# Nanobody recognition of a bacterial acyl carrier protein

Target, a bacterial acyl carrier protein: MILTKAELFSKVTEVLVDHFELEQSLIKPEARLLEDLDLDSIDGIELILKLEEQYGEKISAENLKAARTVQDVVNALDNLVLTGDEQNGDSGSTQEK

Starting nanobody (VHH): DVQLVESGGGLVQPGGSLRLSCAASGFTDSLYLMSWFRQAPGKEREFIGAINVSSGRTYYADSEKGRFTISRDNSKNTLYLQMNSLRPEDTAVYYCAAGREGGIFAFLNPDYWGQGTLVTVSS

The predicted pose of the binder on its target:
């Protein structure tokens, strides 16, 4: 399933409003997760787990480690949807070194 | 830079308890989140839980059903994992991990890892 960035933004906003009880008016693409929304590293764990629940997919650490804004999260999810759905782990034998 | 050293692992009977320690040394002022992971033989590494260094807030993965407690001694830069009601499936190498300031998702790819301490739960 492929979602647009606008749809991803809406889903992230829904989690922020419903789970974290944030005012919807605060949630803008440029809003900084820590500085503007007052989310800390524990909130970050909860956010990712809620998003994984909605997608049924694990979210890659590389895409999210540097995320600072709501838009950064949306971009990381968009990249995951485009690239991660087709990796099944069924590749052939691997060379050992 | 930063070194993490776990200790306290060993052999314990089912139903027993262990307390693991993780001593952090070096340039620890930048640490933001500390966490525990474990890896059982033949399995992928599993997140156990984390503590925010500044606030003391904690998060625990659901698989432990409240058997594990994370705490930290601020004066000694030491992270603890208290494990109660241990089961054979808790047998694993337990790793301490830490992330520096850089965002709210530091737990996804910690910057520093300890060498691990082995916990064996067997009758």
């Amino acid at each position: 399933m492929i979602l647009t960035k606008a749809e991803l933004f809406s889903k992230v906003t829904e989690v922020l409003v419903d789970h974290f009880e944030l005012e919807q008016s605060l949630i803008k693409p440029e809003a900084r997760l820590l500085e503007d929304l007052d989310l800390d590293s524990i909130d970050g764990i909860e956010l990712i787990l809620k998003l994984e629940e909605q997608y049924g997919e694990k979210i890659s650490a590389e895409n999210l480690k540097a995320a600072r804004t709501v838009q950064d999260v949306v971009n990381a999810l968009d990249n995951l949807v485009l690239t991660g759905d087709e990796q099944n782990g069924d590749s052939g034998s691997t060379q050992e070194k | 830079d930063v070194q993490l050293v776990e200790s306290g692992g060993g052999l314990v009977q089912p139903g027993g308890s262990l307390r693991l320690s993780c001593a952090a040394s070096g340039f620890t002022d930048s640490l933001y989140l500390m966490s525990w992971f474990r890896q059982a033989p033949g399995k992928e590494r599993e997140f156990i839980g984390a503590i925010n260094v500044s606030s003391g807030r904690t998060y625990y993965a659901d698989s432990e059903k409240g058997r594990f407690t994370i705490s930290r001694d601020n004066s000694k830069n030491t992270l603890y994992l208290q494990m109660n009601s241990l089961r054979p499936e808790d047998t694993a190498v337990y790793y301490c991990a830490a992330g520096r300031e850089g965002g709210i998702f530091a737990f996804l790819n910690p910057d520093y890892w300890g060498q691990g301490t082995l916990v064996t739960v067997s009758s």

The site was largely helical. Target residues Ile42, Ile45, Ile48 and Leu49 formed a nonpolar stretch, bordered by acidic Asp40, Asp43 and Glu46, with Leu33, Leu64 and Val73 adding hydrophobic surface. The nanobody approached mainly through CDR2 and CDR3. Both chains are numbered sequentially, without an antibody numbering scheme.

All structures and outcomes here were computed, and none was checked by experiment. Each design was made from, and compared with, the best so far, called the reference.

## N52L

N52L in CDR2 ranked higher than the starting nanobody and became the reference. Asparagine had hydrogen-bonded to target Ser41 and touched Ile42, whereas leucine lay against Asp40 and Ile42. Binder Tyr32 and Gly103 took over hydrogen bonding to Ser41, while a hydrogen bond and a salt bridge to target Lys65 disappeared. Nonpolar packing beside Ile42 may have outweighed those losses.

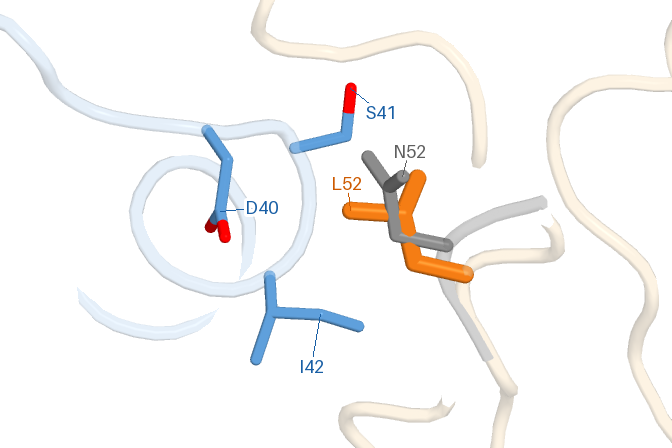
N52L, with the old side chain in gray, the new one in orange, and target Asp40, Ser41 and Ile42 in blue. Here and below, any dashes link polar atoms that lie close in one sampled model; a bond that most other predictions lack is treated as absent in the text.

## G103D

The CDR3 substitution G103D was predicted to stabilize the complex and was kept. Glycine's backbone hydrogen bond to target Ser41 was lost, and aspartate only grazed Leu34 and Ser41. The benefit may have been indirect: binder Phe107 gained contact with target Ile48, and binder Asn109 bonded to the backbone of target Ala61, although binder Tyr32 left Ser41.

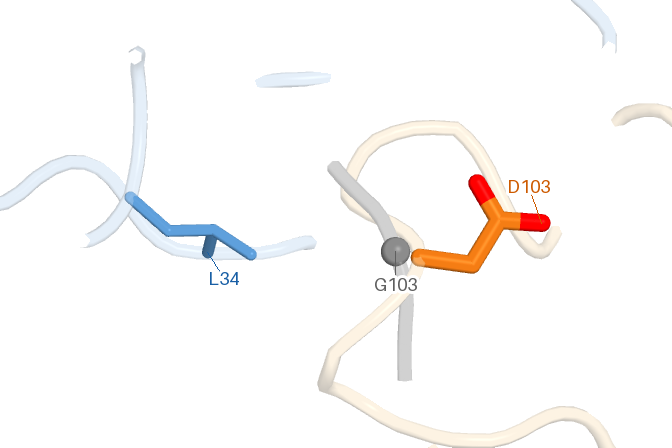
G103D beside target Leu34.

## E101Y

E101Y, also in CDR3, ranked lower and was dropped. Glutamate had made a backbone hydrogen bond to target Ser41, whereas tyrosine rested against Leu34. New contacts with Ser41 from binder Tyr32 and Asp103 apparently did not compensate.

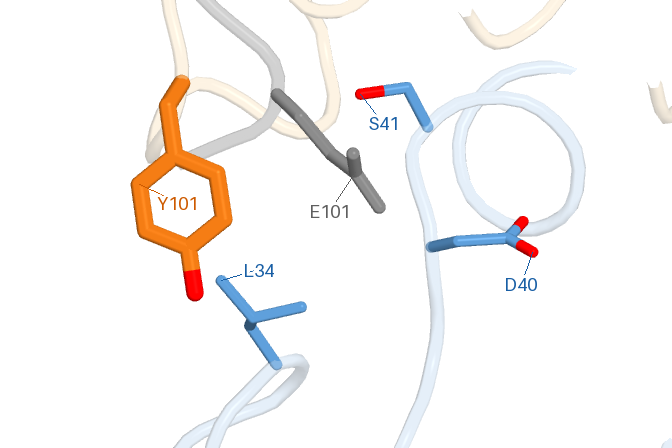
E101Y with target Leu34, Asp40 and Ser41.

## Y59F

With Y59F in CDR2, the ranking hardly moved and the reference stood. Both rings covered target Ile42, Ile45, Glu46 and Leu49, suggesting that the hydroxyl contributed little.

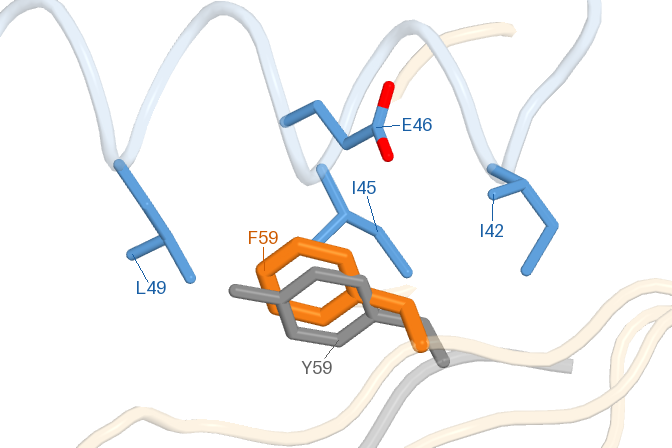
Y59F with target Ile42, Ile45, Glu46 and Leu49.

## F107M

F107M in CDR3 was predicted to destabilize the complex greatly and was discarded. Phenylalanine had spanned target Ile45 and Ile48; methionine kept Ile45 but shifted toward Ser41 and Ile42. Binder Phe105 also lost target Leu47, and binder Leu108 lost target Ala61 and Leu64. The rigid ring may have seated the loop in a way that a flexible chain could not.

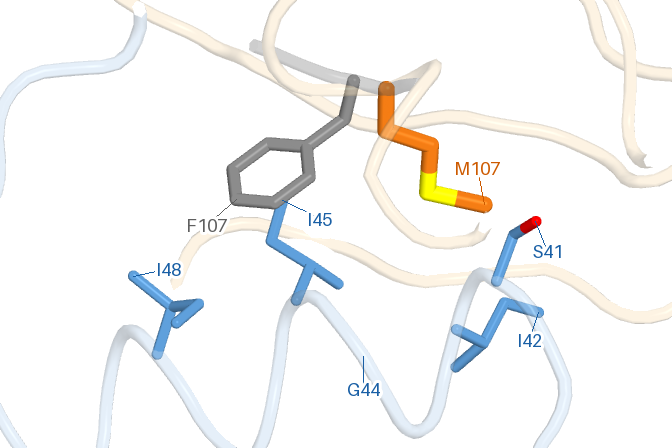
F107M with target Ser41, Ile42, Gly44, Ile45 and Ile48.

## D29F

The design carrying D29F in CDR1 ranked higher and became the reference. Neither residue touched the target consistently. Binder Ile104 gained contacts with target Leu39 and Asp40, but these also appeared with F107M, so the contacts did not clearly explain the result.

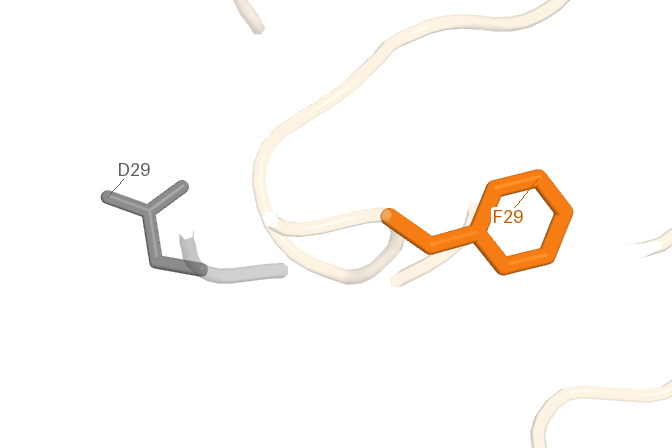
D29F, with the old binder laid onto the new pose and no target residue near enough to draw.

## I104L

I104L in CDR3 ranked lower, so isoleucine stayed. It had reached target Leu33, Leu34, Leu39, Asp40 and Gly44, and leucine gave up Leu39 and Gly44. Because these side chains are isomers, the difference probably lay in where they branch.

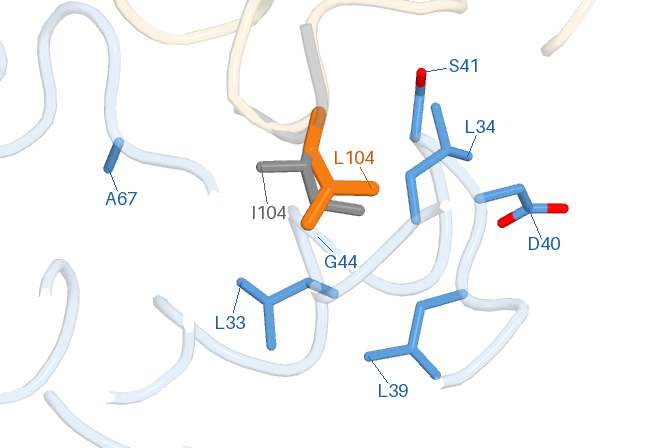
I104L among target Leu33, Leu34, Leu39, Asp40 and Gly44.

## Y59R

Y59R left the predicted stability about unchanged and was not adopted. Arginine retained the CDR2 tyrosine's contacts with target Ile42, Ile45 and Glu46, added a salt bridge to Glu46, and lost Leu49. The ion pair may only have offset the lost packing and the cost of drawing charges out of water.

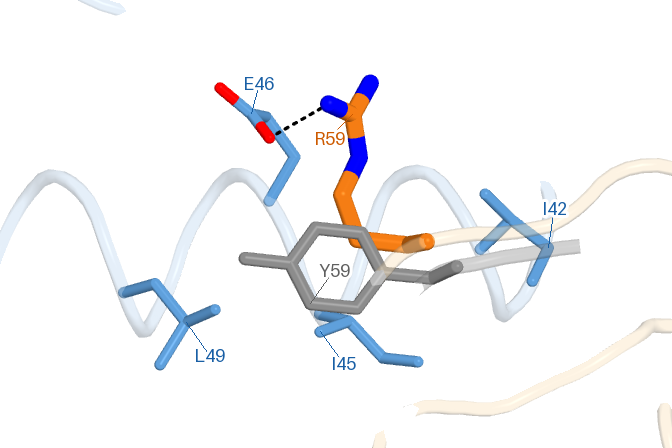
Y59R against target Ile42, Ile45, Glu46 and Leu49.

## F107R

F107R ranked far below the reference and was set aside. Arginine touched target Ile45 but not Ile48. As with methionine, removing this CDR3 ring broke the span between the isoleucines, and a charge on nonpolar surface probably added to the penalty.

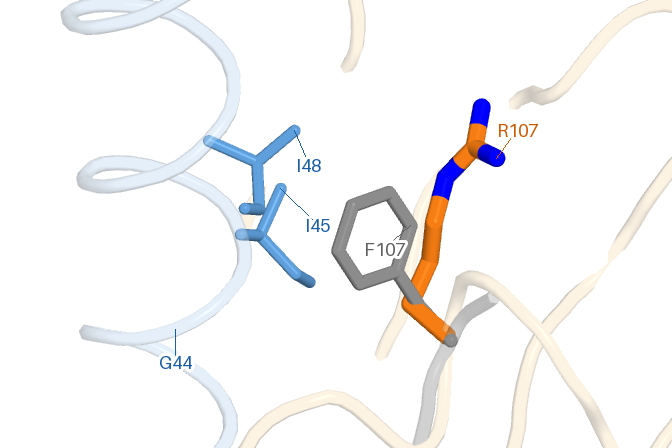
F107R with target Gly44, Ile45 and Ile48.

## I104A

I104A was predicted to destabilize the complex and was not kept. Alanine reached only target Leu34, abandoning Leu33, Leu39, Asp40 and Gly44. New backbone hydrogen bonds from binder Glu101 and Asp103 to target Ser41 did not rescue the design. Together with I104L, this suggested that both bulk and shape mattered here.

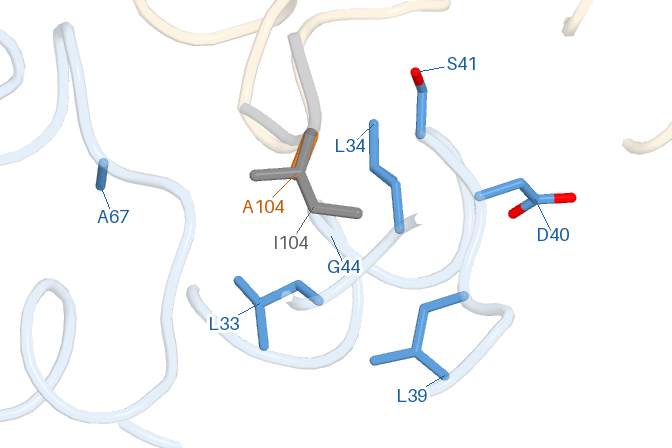
I104A among target Leu33, Leu34, Leu39, Asp40 and Gly44.

## T58L

T58L in CDR2 ranked about level with the reference, which was retained. Threonine and leucine each merely brushed target Ile42, consistent with a peripheral position.

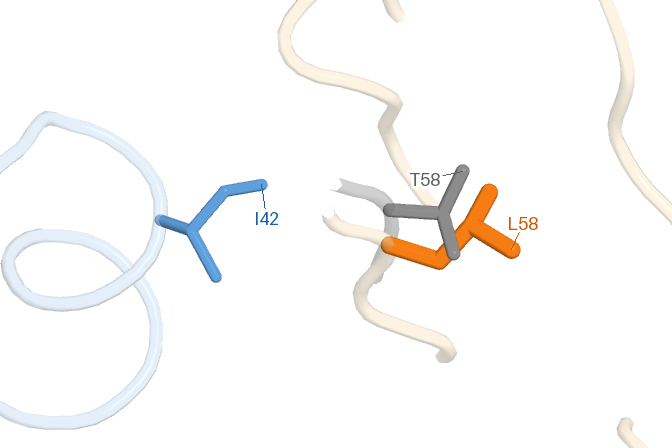
T58L near target Ile42.

## F105A

A large destabilization was predicted for F105A in CDR3, and phenylalanine was retained. Its ring had nestled among target Leu33, Gly44, Leu47, Ile48, Leu64, Ala67 and Val73, of which alanine reached only Leu64. Neighboring binder Ile104 also lost target Leu39 and Asp40. The truncation probably left a hydrophobic pocket unfilled.

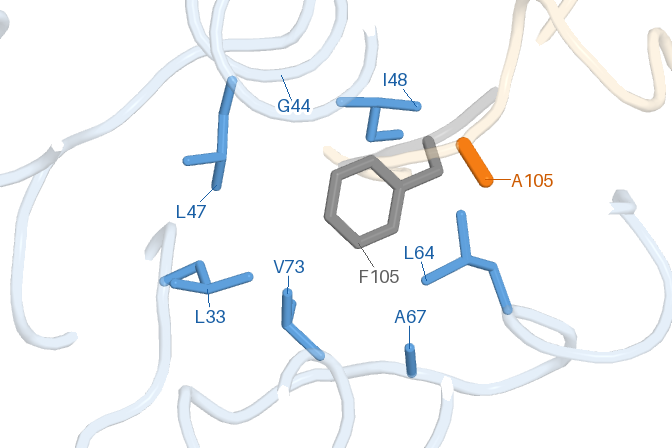
F105A amid target Leu33, Gly44, Leu47, Ile48, Leu64, Ala67 and Val73.

## R57F

R57F in CDR2 ranked far lower and went no further. Arginine had formed salt bridges with target Asp40 and Asp43 while leaning on Ile42. Phenylalanine made only glancing contact with Asp40 and Ile42, and leaving the carboxylates without their cationic partner was the likely cost.

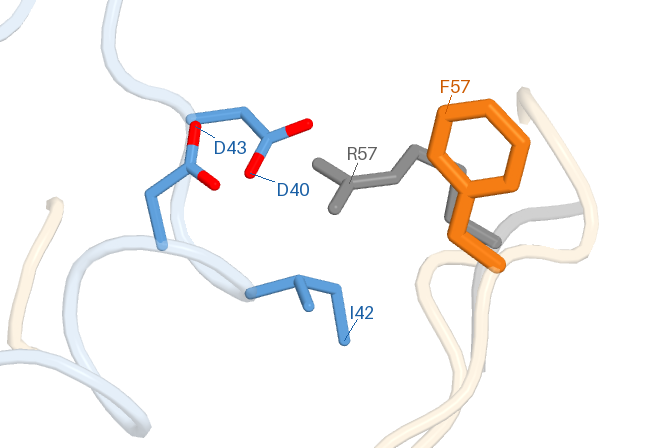
R57F with target Asp40, Ile42 and Asp43.

## L108A

L108A in CDR3 was predicted to stabilize the complex and was carried forward. Alanine touched target Ala61 and Leu64 just as leucine had, so the contacts offered no explanation. A smaller side chain may simply have fitted with less strain.

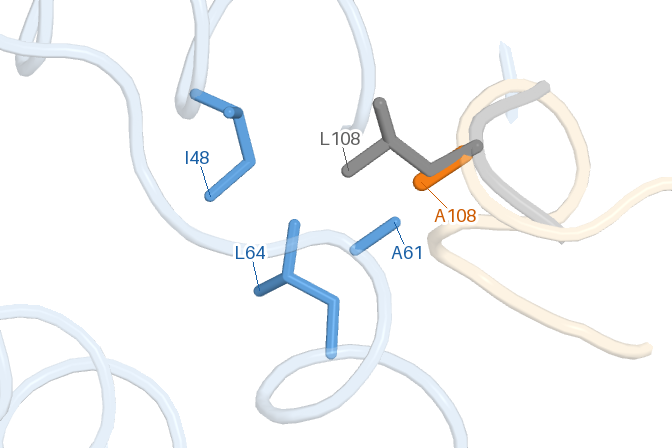
L108A with target Ile48, Ala61 and Leu64.

## R57K

R57K made no appreciable difference to the ranking, and arginine remained. Lysine preserved the salt bridges to target Asp40 and Asp43 and the contact with Ile42. Set beside R57F, this implied that a positive charge on a long chain mattered more than the guanidinium group itself.

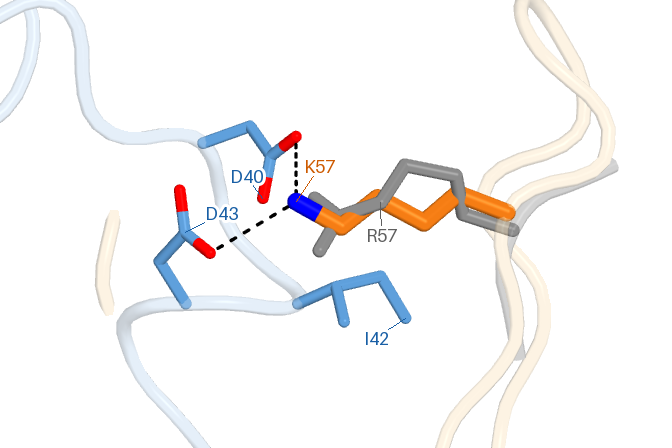
R57K beside target Asp40, Ile42 and Asp43.

## L52D

The L52D design ranked lower, leaving the reference in place. Aspartate still touched target Ile42, but it put a negative charge near Asp40, where leucine had rested. Repulsion was a plausible cause, and binder Phe105 also lost contact with target Leu47.

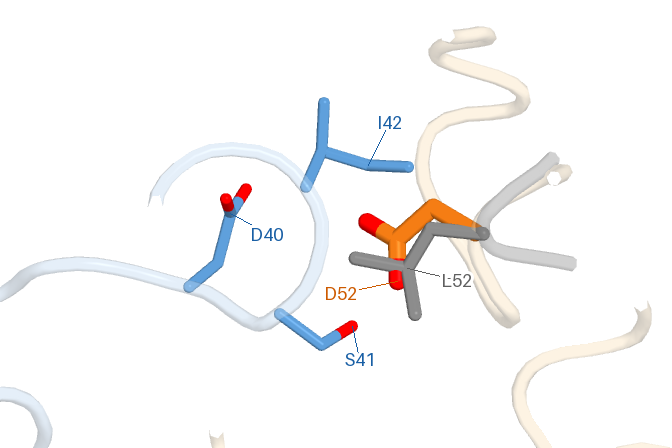
L52D with target Asp40, Ser41 and Ile42.

## The resulting nanobody

The best design combined D29F, N52L, G103D and L108A. It ranked far higher than the start, and its interface was predicted with confidence.

Final sequence: DVQLVESGGGLVQPGGSLRLSCAASGFTFSLYLMSWFRQAPGKEREFIGAILVSSGRTYYADSEKGRFTISRDNSKNTLYLQMNSLRPEDTAVYYCAAGREGDIFAFANPDYWGQGTLVTVSS

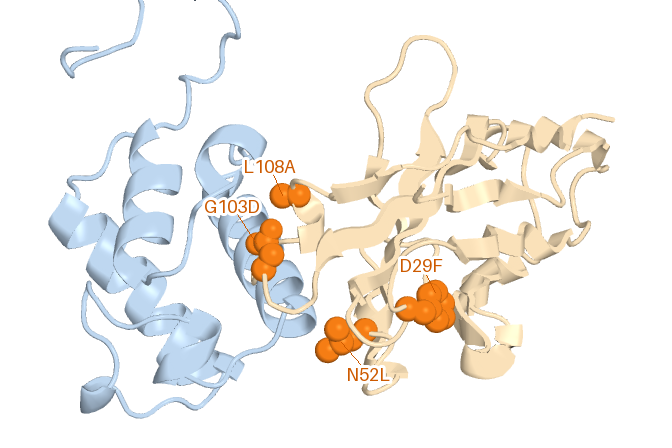
The final complex, with the target in pale blue, the binder in pale orange, and side chains differing from the start as orange spheres.

## What the target asked of a binder

The predictions favored a closely fitted hydrophobic CDR3. Binder Phe105 filled the pocket around target Leu47, Leu64 and Val73, binder Phe107 spanned target Ile45 and Ile48, and binder Ile104 fitted between target Leu33, Leu39 and Gly44. At binder position 108, alanine was preferred to leucine.

In CDR2, the predictions favored arginine or lysine at position 57, facing target Asp40 and Asp43, and nonpolar leucine at 52, beside target Ile42. Binder position 59 accepted tyrosine, phenylalanine or arginine, all large enough to lie across target Ile42, Ile45 and Glu46. Binder Phe29 and Asp103 were also favored, though neither made substantial contact.

By the same predictions, the binder changes to avoid were removing the rings at 105 or 107, losing the positive charge at 57, shortening or rebranching Ile104, putting tyrosine at 101, and placing an acid at 52, next to target Asp40.